Researcher: The target is a Vibrio ABC-type glycine betaine transport system substrate-binding domain-containing protein: MLELGLHYEPYALWGVPDYVPEELVSEVSDLTKPEVVAKMKSDIQGITPGAGITRFSIKMMDEYSLTQAGYHFHTGTEEDCFTAFEKAVENKQWVIVPLYS

The starting antibody Fv, numbered sequentially along each chain, is: VH: DVQLQESGPSLVKPSQTLSLTCSVTGDSDTDNSWSWIRKFPGNRLEYMGYVDFDGKTYYNPSLKSRISITRDTSKNQYYLDLNSVTTEDTATYYCANRAYMYWGQGTLVTVSA VL: DIVLTQSPATLSVTPGNSVSLSCRASQSIDQFLHWYQQKSHESPRLLIKAVLKRVSGIPSRFSGSGSGTDFTLSINSVETEDFGMYFCQQPGRRFATFGGGTKLEIK

The two are predicted to dock like this:
């Protein structure tokens, strides 16, 4: 799992699977590159609305123009988040994973 | 899979408040912001505003003094109130998620004496 | 405010021919432009996100191009179910704006 560390943040809140080329996707600001948008799954599956990672993730959507680029963030259960990750990895799909706890 | 359905009156008199409900079903807990859009006669689309996961609202400045968007997360419903309507508010009203992936079917509201 | 200008307003085409629909932004919007189809008596349907990304289930005859201020939706070999209205949209940070639409109709 490659964490999309924020170059100025003490915490890395999102990651991508290791098969996503690091030269293309190494930080959150890379997610709006046209070649990344074309290949990355648009749906970002998070967890419950009350979780700190969820609130932060939704603010990052706005801060990094991810909604404008066509991404959308979903809340759900921890199982929803894990299931979305497993399914994407099974198919070698490029996916963004909120990292929590 | 998310489905949206608008409901409310189809006829409203001038100066009254237009009130609509958007009911969201399916994986509704997975989205965090909901919008209202309207389509006027003549096919012009106007973005009205949205409510985010924190309950904060963002309104089109052209409607700012007249519009209210609220939510009831326990019912998974989102509400539009448009005050002091005139015949120029006659339109088909849609709810949609903020990413605009899911749209309701639309409901025509006619403002007429 | 960003203004999106779509042209032509109406485009008549014989099924089987290809068409291009234009959307021009009043200022640069990078690649943040979406395309919608709306058939009679239906809600808008998202076709293409961020200029290039076709939504799942949208036929490959639809494609987008452009960047900055000048954007194009192309439909190769128009089919009868493709007739209707087409809108471009920039989502904006807070307030989306829509183009005035192009009506695609049978010639």
């Amino acid at each position: 799992m490659l964490e999309l560390g924020l170059h100025y943040e003490p915490y890395a809140l999102w990651g991508v699977p290791d098969y996503v080329p690091e030269e293309l996707v190494s930080e959150v600001s890379d997610l709006t590159k046209p070649e990344v948008v074309a290949k990355m799954k648009s749906d970002i599956q998070g967890i419950t609305p009350g979780a700190g990672i969820t609130r932060f993730s939704i603010k990052m959507m706005d801060e990094y123009s991810l909604t404008q680029a066509g991404y959308h963030f979903h809340t759900g259960t921890e199982e929803d988040c894990f299931t979305a990750f497993e399914k994407a990895v099974e198919n070698k799909q490029w996916v963004i994973v909120p990292l929590y706890s | 899979d998310v489905q949206l359905q608008e409901s409310g009156p189809s006829l409203v008199k001038p100066s009254q408040t237009l009130s609509l409900t958007c009911s969201v079903t399916g994986d509704s807990d997975t989205d965090n912001s909901w919008s209202w859009i309207r389509k006027f006669p003549g096919n012009r689309l106007e973005y009205m505003g949205y409510v985010d996961f924190d309950g904060k609202t963002y309104y089109n400045p052209s409607l700012k003094s007249r519009i209210s968007i609220t939510r009831d997360t326990s019912k998974n419903q989102y509400y539009l109130d448009l005050n002091s309507v005139t015949t120029e508010d006659t339109a088909t009203y849609y709810c949609a998620n903020r990413a605009y992936m899911y749209w309701g079917q639309g409901t025509l509201v006619t403002v007429s004496a | 405010d960003i203004v999106l200008t779509q042209s032509p307003a109406t485009l008549s085409v014989t099924p089987g021919n290809s068409v291009s629909l234009s959307c021009r932004a009043s200022q640069s919007i990078d690649q943040f432009l979406h395309w919608y189809q709306q058939k009679s008596h239906e809600s808008p349907r998202l076709l293409i996100k961020a200029v290039l990304k076709r939504v799942s289930g949208i036929p490959s005859r639809f494609s987008g191009s452009g960047s900055g201020t000048d954007f194009t939706l192309s439909i190769n070999s128009v089919e009868t179910e493709d007739f209707g209205m087409y809108f471009c949209q920039q989502p904006g940070r807070r307030f989306a704006t829509f183009g005035g639409g192009t009506k695609l109709e049978i010639k």

Modeller: All structures and outcomes here are computed predictions, untested by experiment.

Researcher: What happens with VH F53→S and VL K49→T?

Modeller: VH F53 rests against target R55 and I58, and VL K49 hydrogen-bonds to the target G70 backbone. The design ranks far below the start, which remains the current lead. No reliable pose emerges, perhaps because the shorter side chains cannot reach those partners.

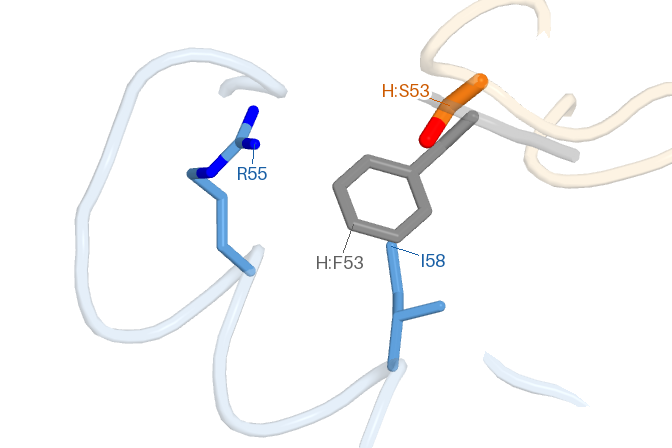
VH F53→S overlaid on the earlier pose, with the old side chain gray, the new orange, and target R55 and I58 blue. Throughout, dashed lines are the polar contacts of just the one model drawn; a bond that most other predictions lack is treated as absent in the text.

Researcher: And VH D29→I, D31→I and F53→Y?

Modeller: VH D29 makes a backbone hydrogen bond to target T75, VH D31 grazes target H72, F73 and T75, and VH F53 meets target R55 and I58. Computed binding goes up, making this the current lead.

The pose shifts: VH I31 nestles against target I58, F73 and T75, VH Y53 keeps target I58, and VH I29 has no steady partner. VH N32 gains a bond to the target backbone, while VH D54 loses its salt bridge to target R55. Isoleucine probably suits that largely nonpolar patch better than aspartate, though no change is isolated.

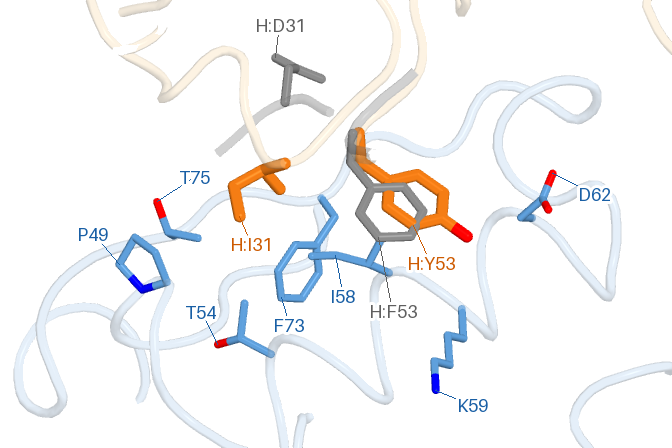
VH D31→I and F53→Y near target I58, F73 and T75, with the old binder overlaid on the new pose.

Researcher: What about VH N32→H with VL Q31→V?

Modeller: VH N32 hydrogen-bonds to target H72 and the F73 backbone; VL Q31 brushes target S65 and Q68. The pair ranks higher and is carried forward. VH H32 keeps only the backbone bond, VL V31 meets target P34, and VH D27 switches its bond from target H72 to T75. Valine against a nonpolar proline ring may help, but either change could be responsible.

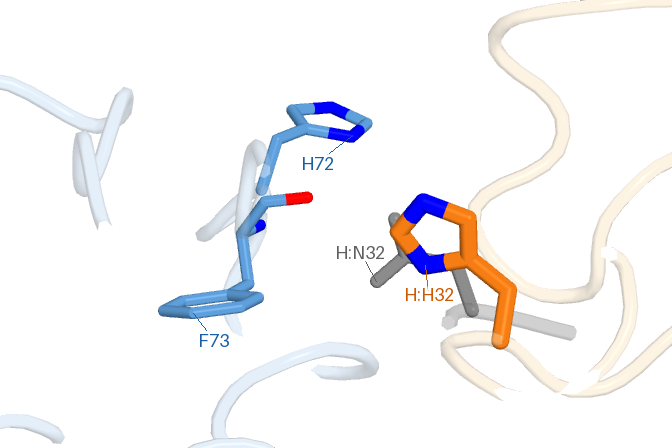
VH N32→H beside target H72 and F73.

Researcher: How does VL A50→V fare?

Modeller: The alanine lightly touches target V37 and A69. The change is predicted to be neutral and is not kept. Valine packs against both, but VH Y53 loses contact with target K59, possibly offsetting the gain.

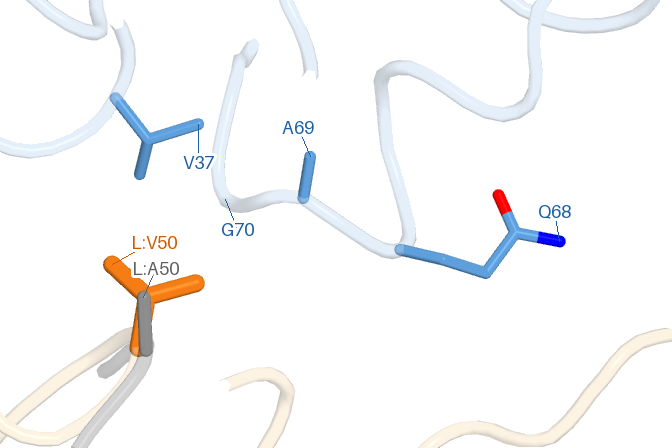
VL A50→V among target V37, Q68, A69 and G70.

Researcher: And VH Y53→N with VL G92→F?

Modeller: VH Y53 lies against target I58, K59 and D62, while VL G92 skims target Q68. The design ranks far below the current lead and has no dependable pose. Losing the ring on that helix could cost packing, or phenylalanine could crowd the VL loop.

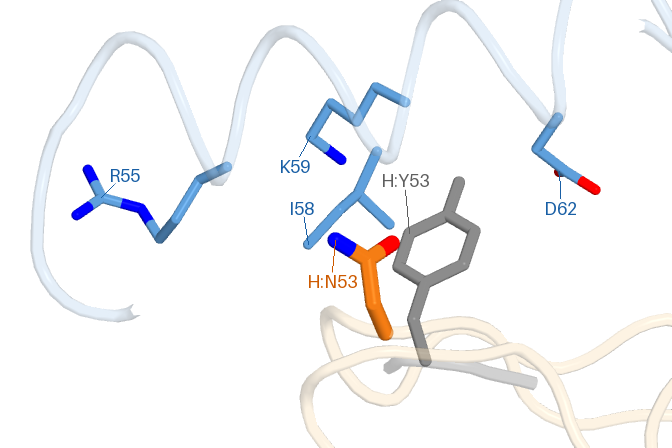
VH Y53→N beside target R55, I58, K59 and D62.

Researcher: What do VH D27→Y and VL K49→S do?

Modeller: VH D27 hydrogen-bonds to target T75, and VL K49, a framework residue, to target S42 and the G70 backbone. Computed binding goes down. Both replacements make only glancing contacts, so the lost hydrogen bonds are a plausible cause.

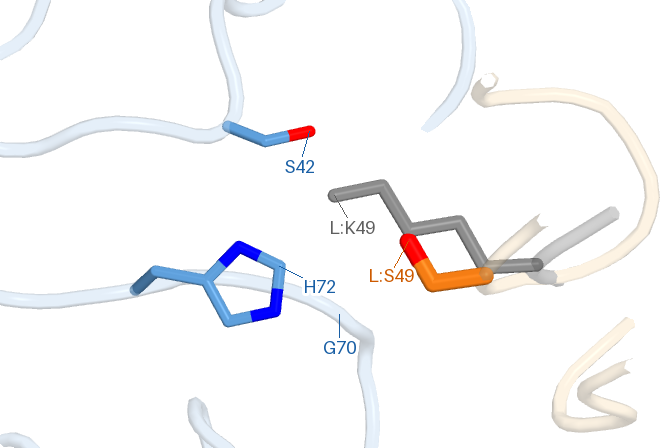
VL K49→S near target S42, G70 and H72.

Researcher: Suppose we take VH Y53→W and Y102→Q?

Modeller: VH Y53 covers target I58, K59 and D62; VH Y102, in CDR-H3, scarcely reaches target H74. The design underperforms heavily in silico and cannot be placed with confidence. Tryptophan may be too bulky here, although the CDR-H3 change could also matter.

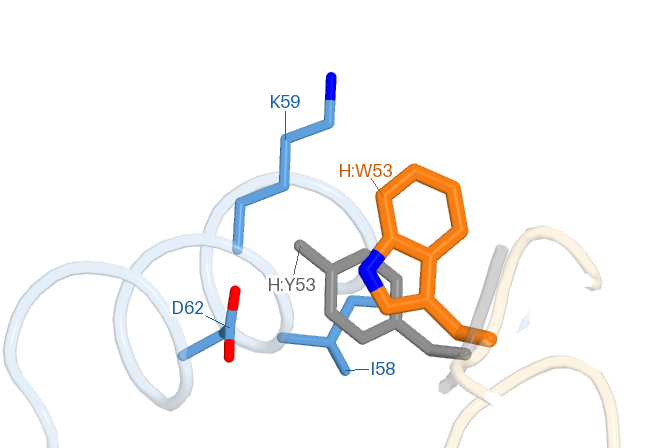
VH Y53→W overlaid on the earlier pose, near target I58, K59 and D62.

Researcher: What about VH D27→I with VL D30→V?

Modeller: VH D27 bonds to target T75, while VL D30 has no steady partner. This ranks far lower. Neither new residue holds a target contact, so two charges may have been traded for exposed hydrophobic surface, though the contacts hardly explain so large a drop.

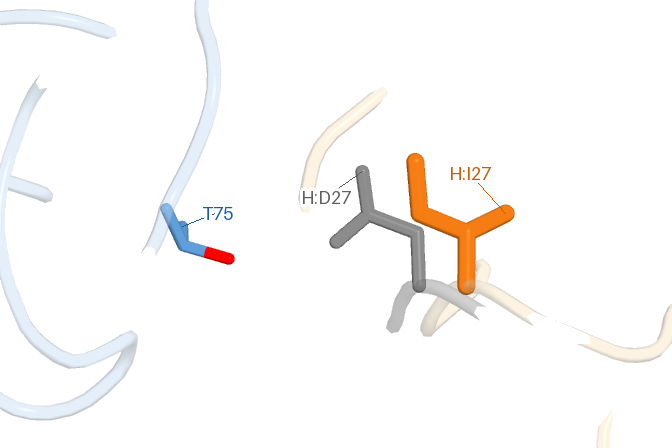
VH D27→I near target T75.

Researcher: And VH D27→V with VL G92→P?

Modeller: The aspartate has that same bond to target T75, and the glycine grazes target Q68. The pair is predicted to be strongly deleterious, with no trustworthy pose. Valine's side chain cannot hydrogen-bond, and proline may distort CDR-L3; their effects cannot be separated.

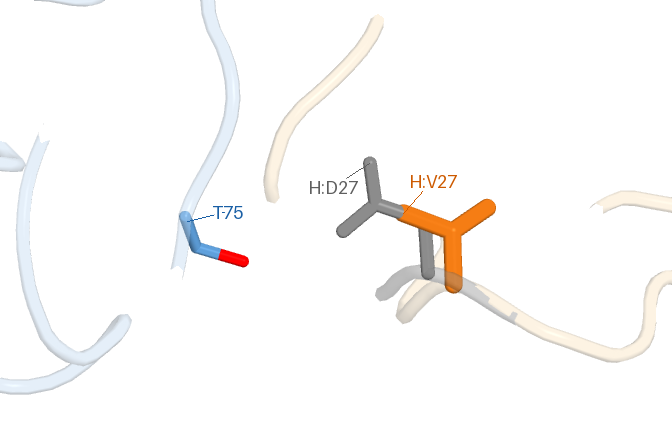
VH D27→V overlaid on the earlier pose, near target T75.

Researcher: How about VH R98→W with VL K49→L and P91→W?

Modeller: VH R98 forms a salt bridge with target D62, VL K49 bonds to target S42 and G70, and VL P91 rests on target Q68. Computed binding falls sharply. Both tryptophans find packing around target T67, but VL L49 makes only faint contact and VL H34 loses its bond to the target Q68 backbone. The lost polar contacts may outweigh the new packing.

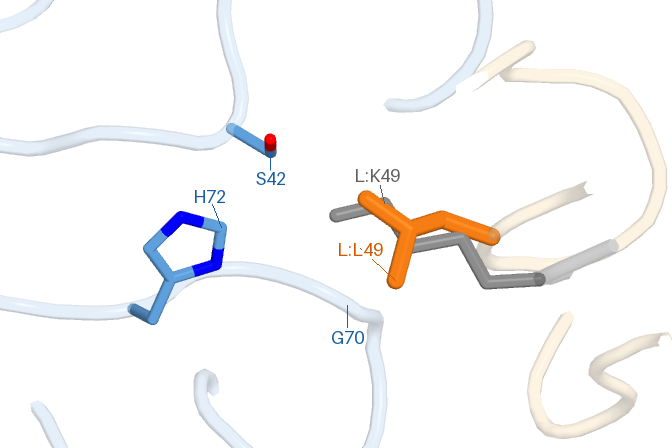
VL K49→L near target S42, G70 and H72.

Researcher: What comes of VL F32→T and K53→I?

Modeller: VL F32 sits against target T32 and A69, and VL K53 hydrogen-bonds to the backbone of target V37 and M40. The design ranks much lower, without a reliable pose. Threonine offers less packing surface and isoleucine lacks lysine's amino group, so either could loosen this side.

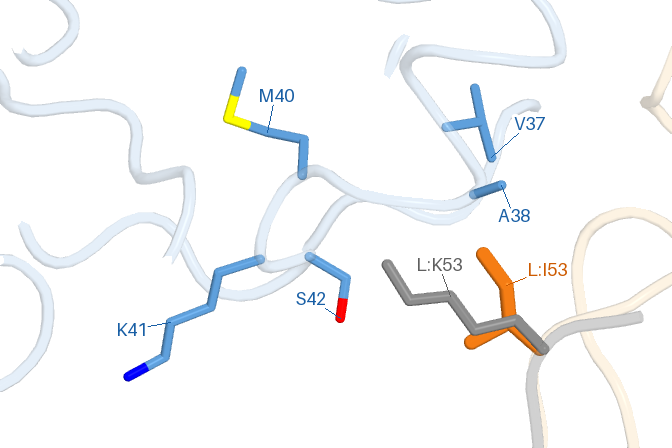
VL K53→I near target V37, A38, M40 and S42.

Researcher: And VL D30→L, F32→Q and H34→Q, all in CDR-L1?

Modeller: VL D30 has no stable contact, VL F32 meets target T32 and A69, and VL H34 bonds to the target Q68 backbone. This underperforms badly in silico, and its placement is uncertain. Flexible glutamines may substitute poorly for the two rings.

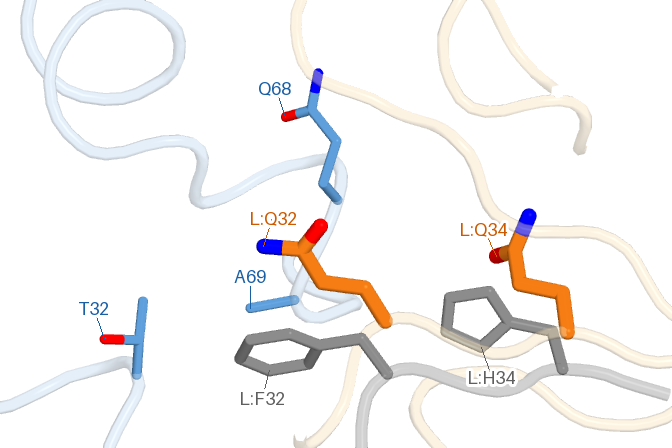
VL F32→Q and H34→Q beside target T32, Q68 and A69.

Researcher: What does VH R98→F do alone?

Modeller: It replaces the CDR-H3 arginine paired with target D62. The change is predicted to be beneficial, and this becomes the current lead. Phenylalanine packs against target T67 and Q68. New hydrogen bonds join VH Y53 to target D62, VL K53 to target S42 and VL G92 to target Q68, while VH D27 loses its bond to target T75. The packing and new bonds apparently repay the salt bridge. The earlier VH W98 design may therefore have suffered from its other changes or its larger ring.

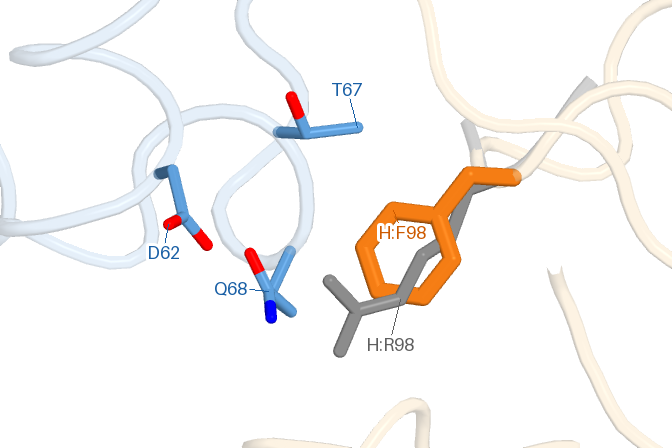
VH R98→F near target D62, T67 and Q68.

Researcher: What about VL L33→F with L52→V?

Modeller: Neither leucine touches the target steadily. The design outperforms the current lead in silico and replaces it. VL F33 has no steady contact either, and VL V52 just brushes target A38. However, VL K49 gains a bond to target H72 and VL K53 now leans on target A38, suggesting an indirect effect through loop positioning.

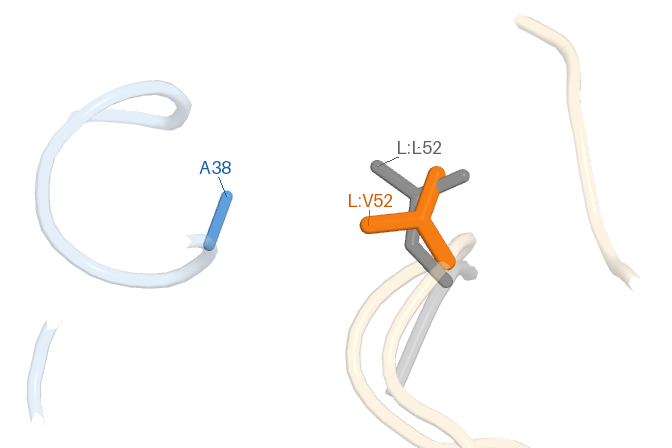
VL L52→V near target A38.

Researcher: And VL D30→S with P91→A?

Modeller: VL D30 now rests on target P34, and VL P91 on target Q68. The design ranks about level, so the current lead stays. Alanine preserves its contact, while serine only grazes the target. VL R93 trades a bond to target S65 for one to the E63 backbone, and VH Y53 loses its bond to target D62; these shifts may roughly cancel.

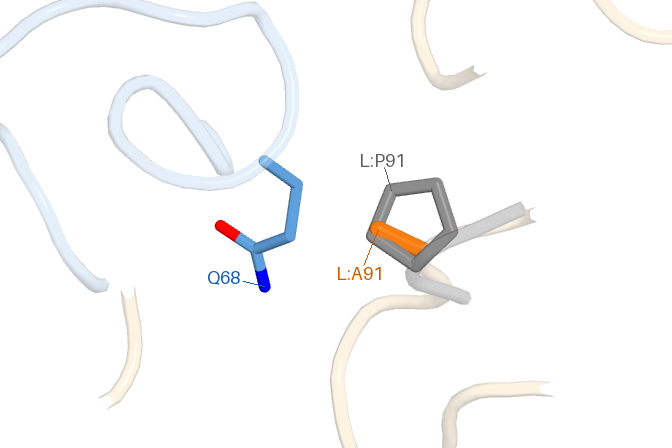
VL P91→A beside target Q68.

Researcher: Which design is best overall?

Modeller: It carries VH D29→I, D31→I, N32→H, F53→Y and R98→F, with VL Q31→V, L33→F and L52→V. It ranks far above the start, with a confidently predicted interface: VH: DVQLQESGPSLVKPSQTLSLTCSVTGDSITIHSWSWIRKFPGNRLEYMGYVDYDGKTYYNPSLKSRISITRDTSKNQYYLDLNSVTTEDTATYYCANFAYMYWGQGTLVTVSA VL: DIVLTQSPATLSVTPGNSVSLSCRASQSIDVFFHWYQQKSHESPRLLIKAVVKRVSGIPSRFSGSGSGTDFTLSINSVETEDFGMYFCQQPGRRFATFGGGTKLEIK

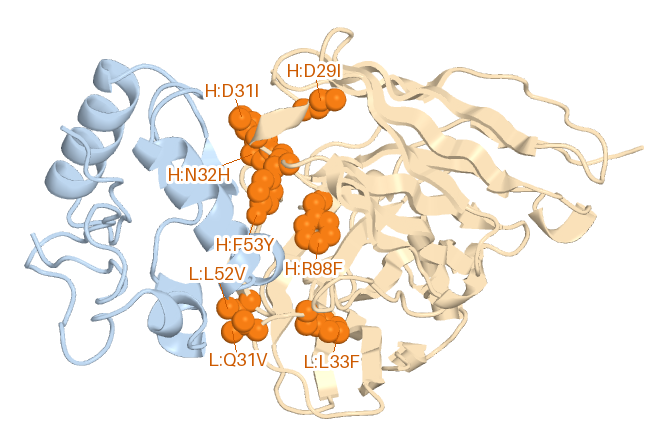
The final complex, with the target pale blue, the binder pale orange and side chains that differ from the start as orange spheres.

Researcher: What does this target want from a binder?

Modeller: The predictions favor nonpolar packing at several patches: VH I31 on target P49, I58 and T75, VH F98 on target T67 and Q68, VL V31 on target P34 and V37, and VL F32 on target T32, Q68 and A69. Tyrosine suits VH 53, offering a ring to target I58 and a hydroxyl to target D62.

They also favor hydrogen bonds to the target backbone: VH H32 to F73, VL H34 to Q68, VL K49 to G70, and VL K53 to V37 and M40. VL R93 adds a salt bridge to target D62.

They argue against replacing those lysines or VL F32, putting small polar residues or tryptophan at VH 53, making VH 27 hydrophobic, or placing phenylalanine or proline at VL 92. Those warnings all come from combined changes, and among the gains only VH R98→F is isolated.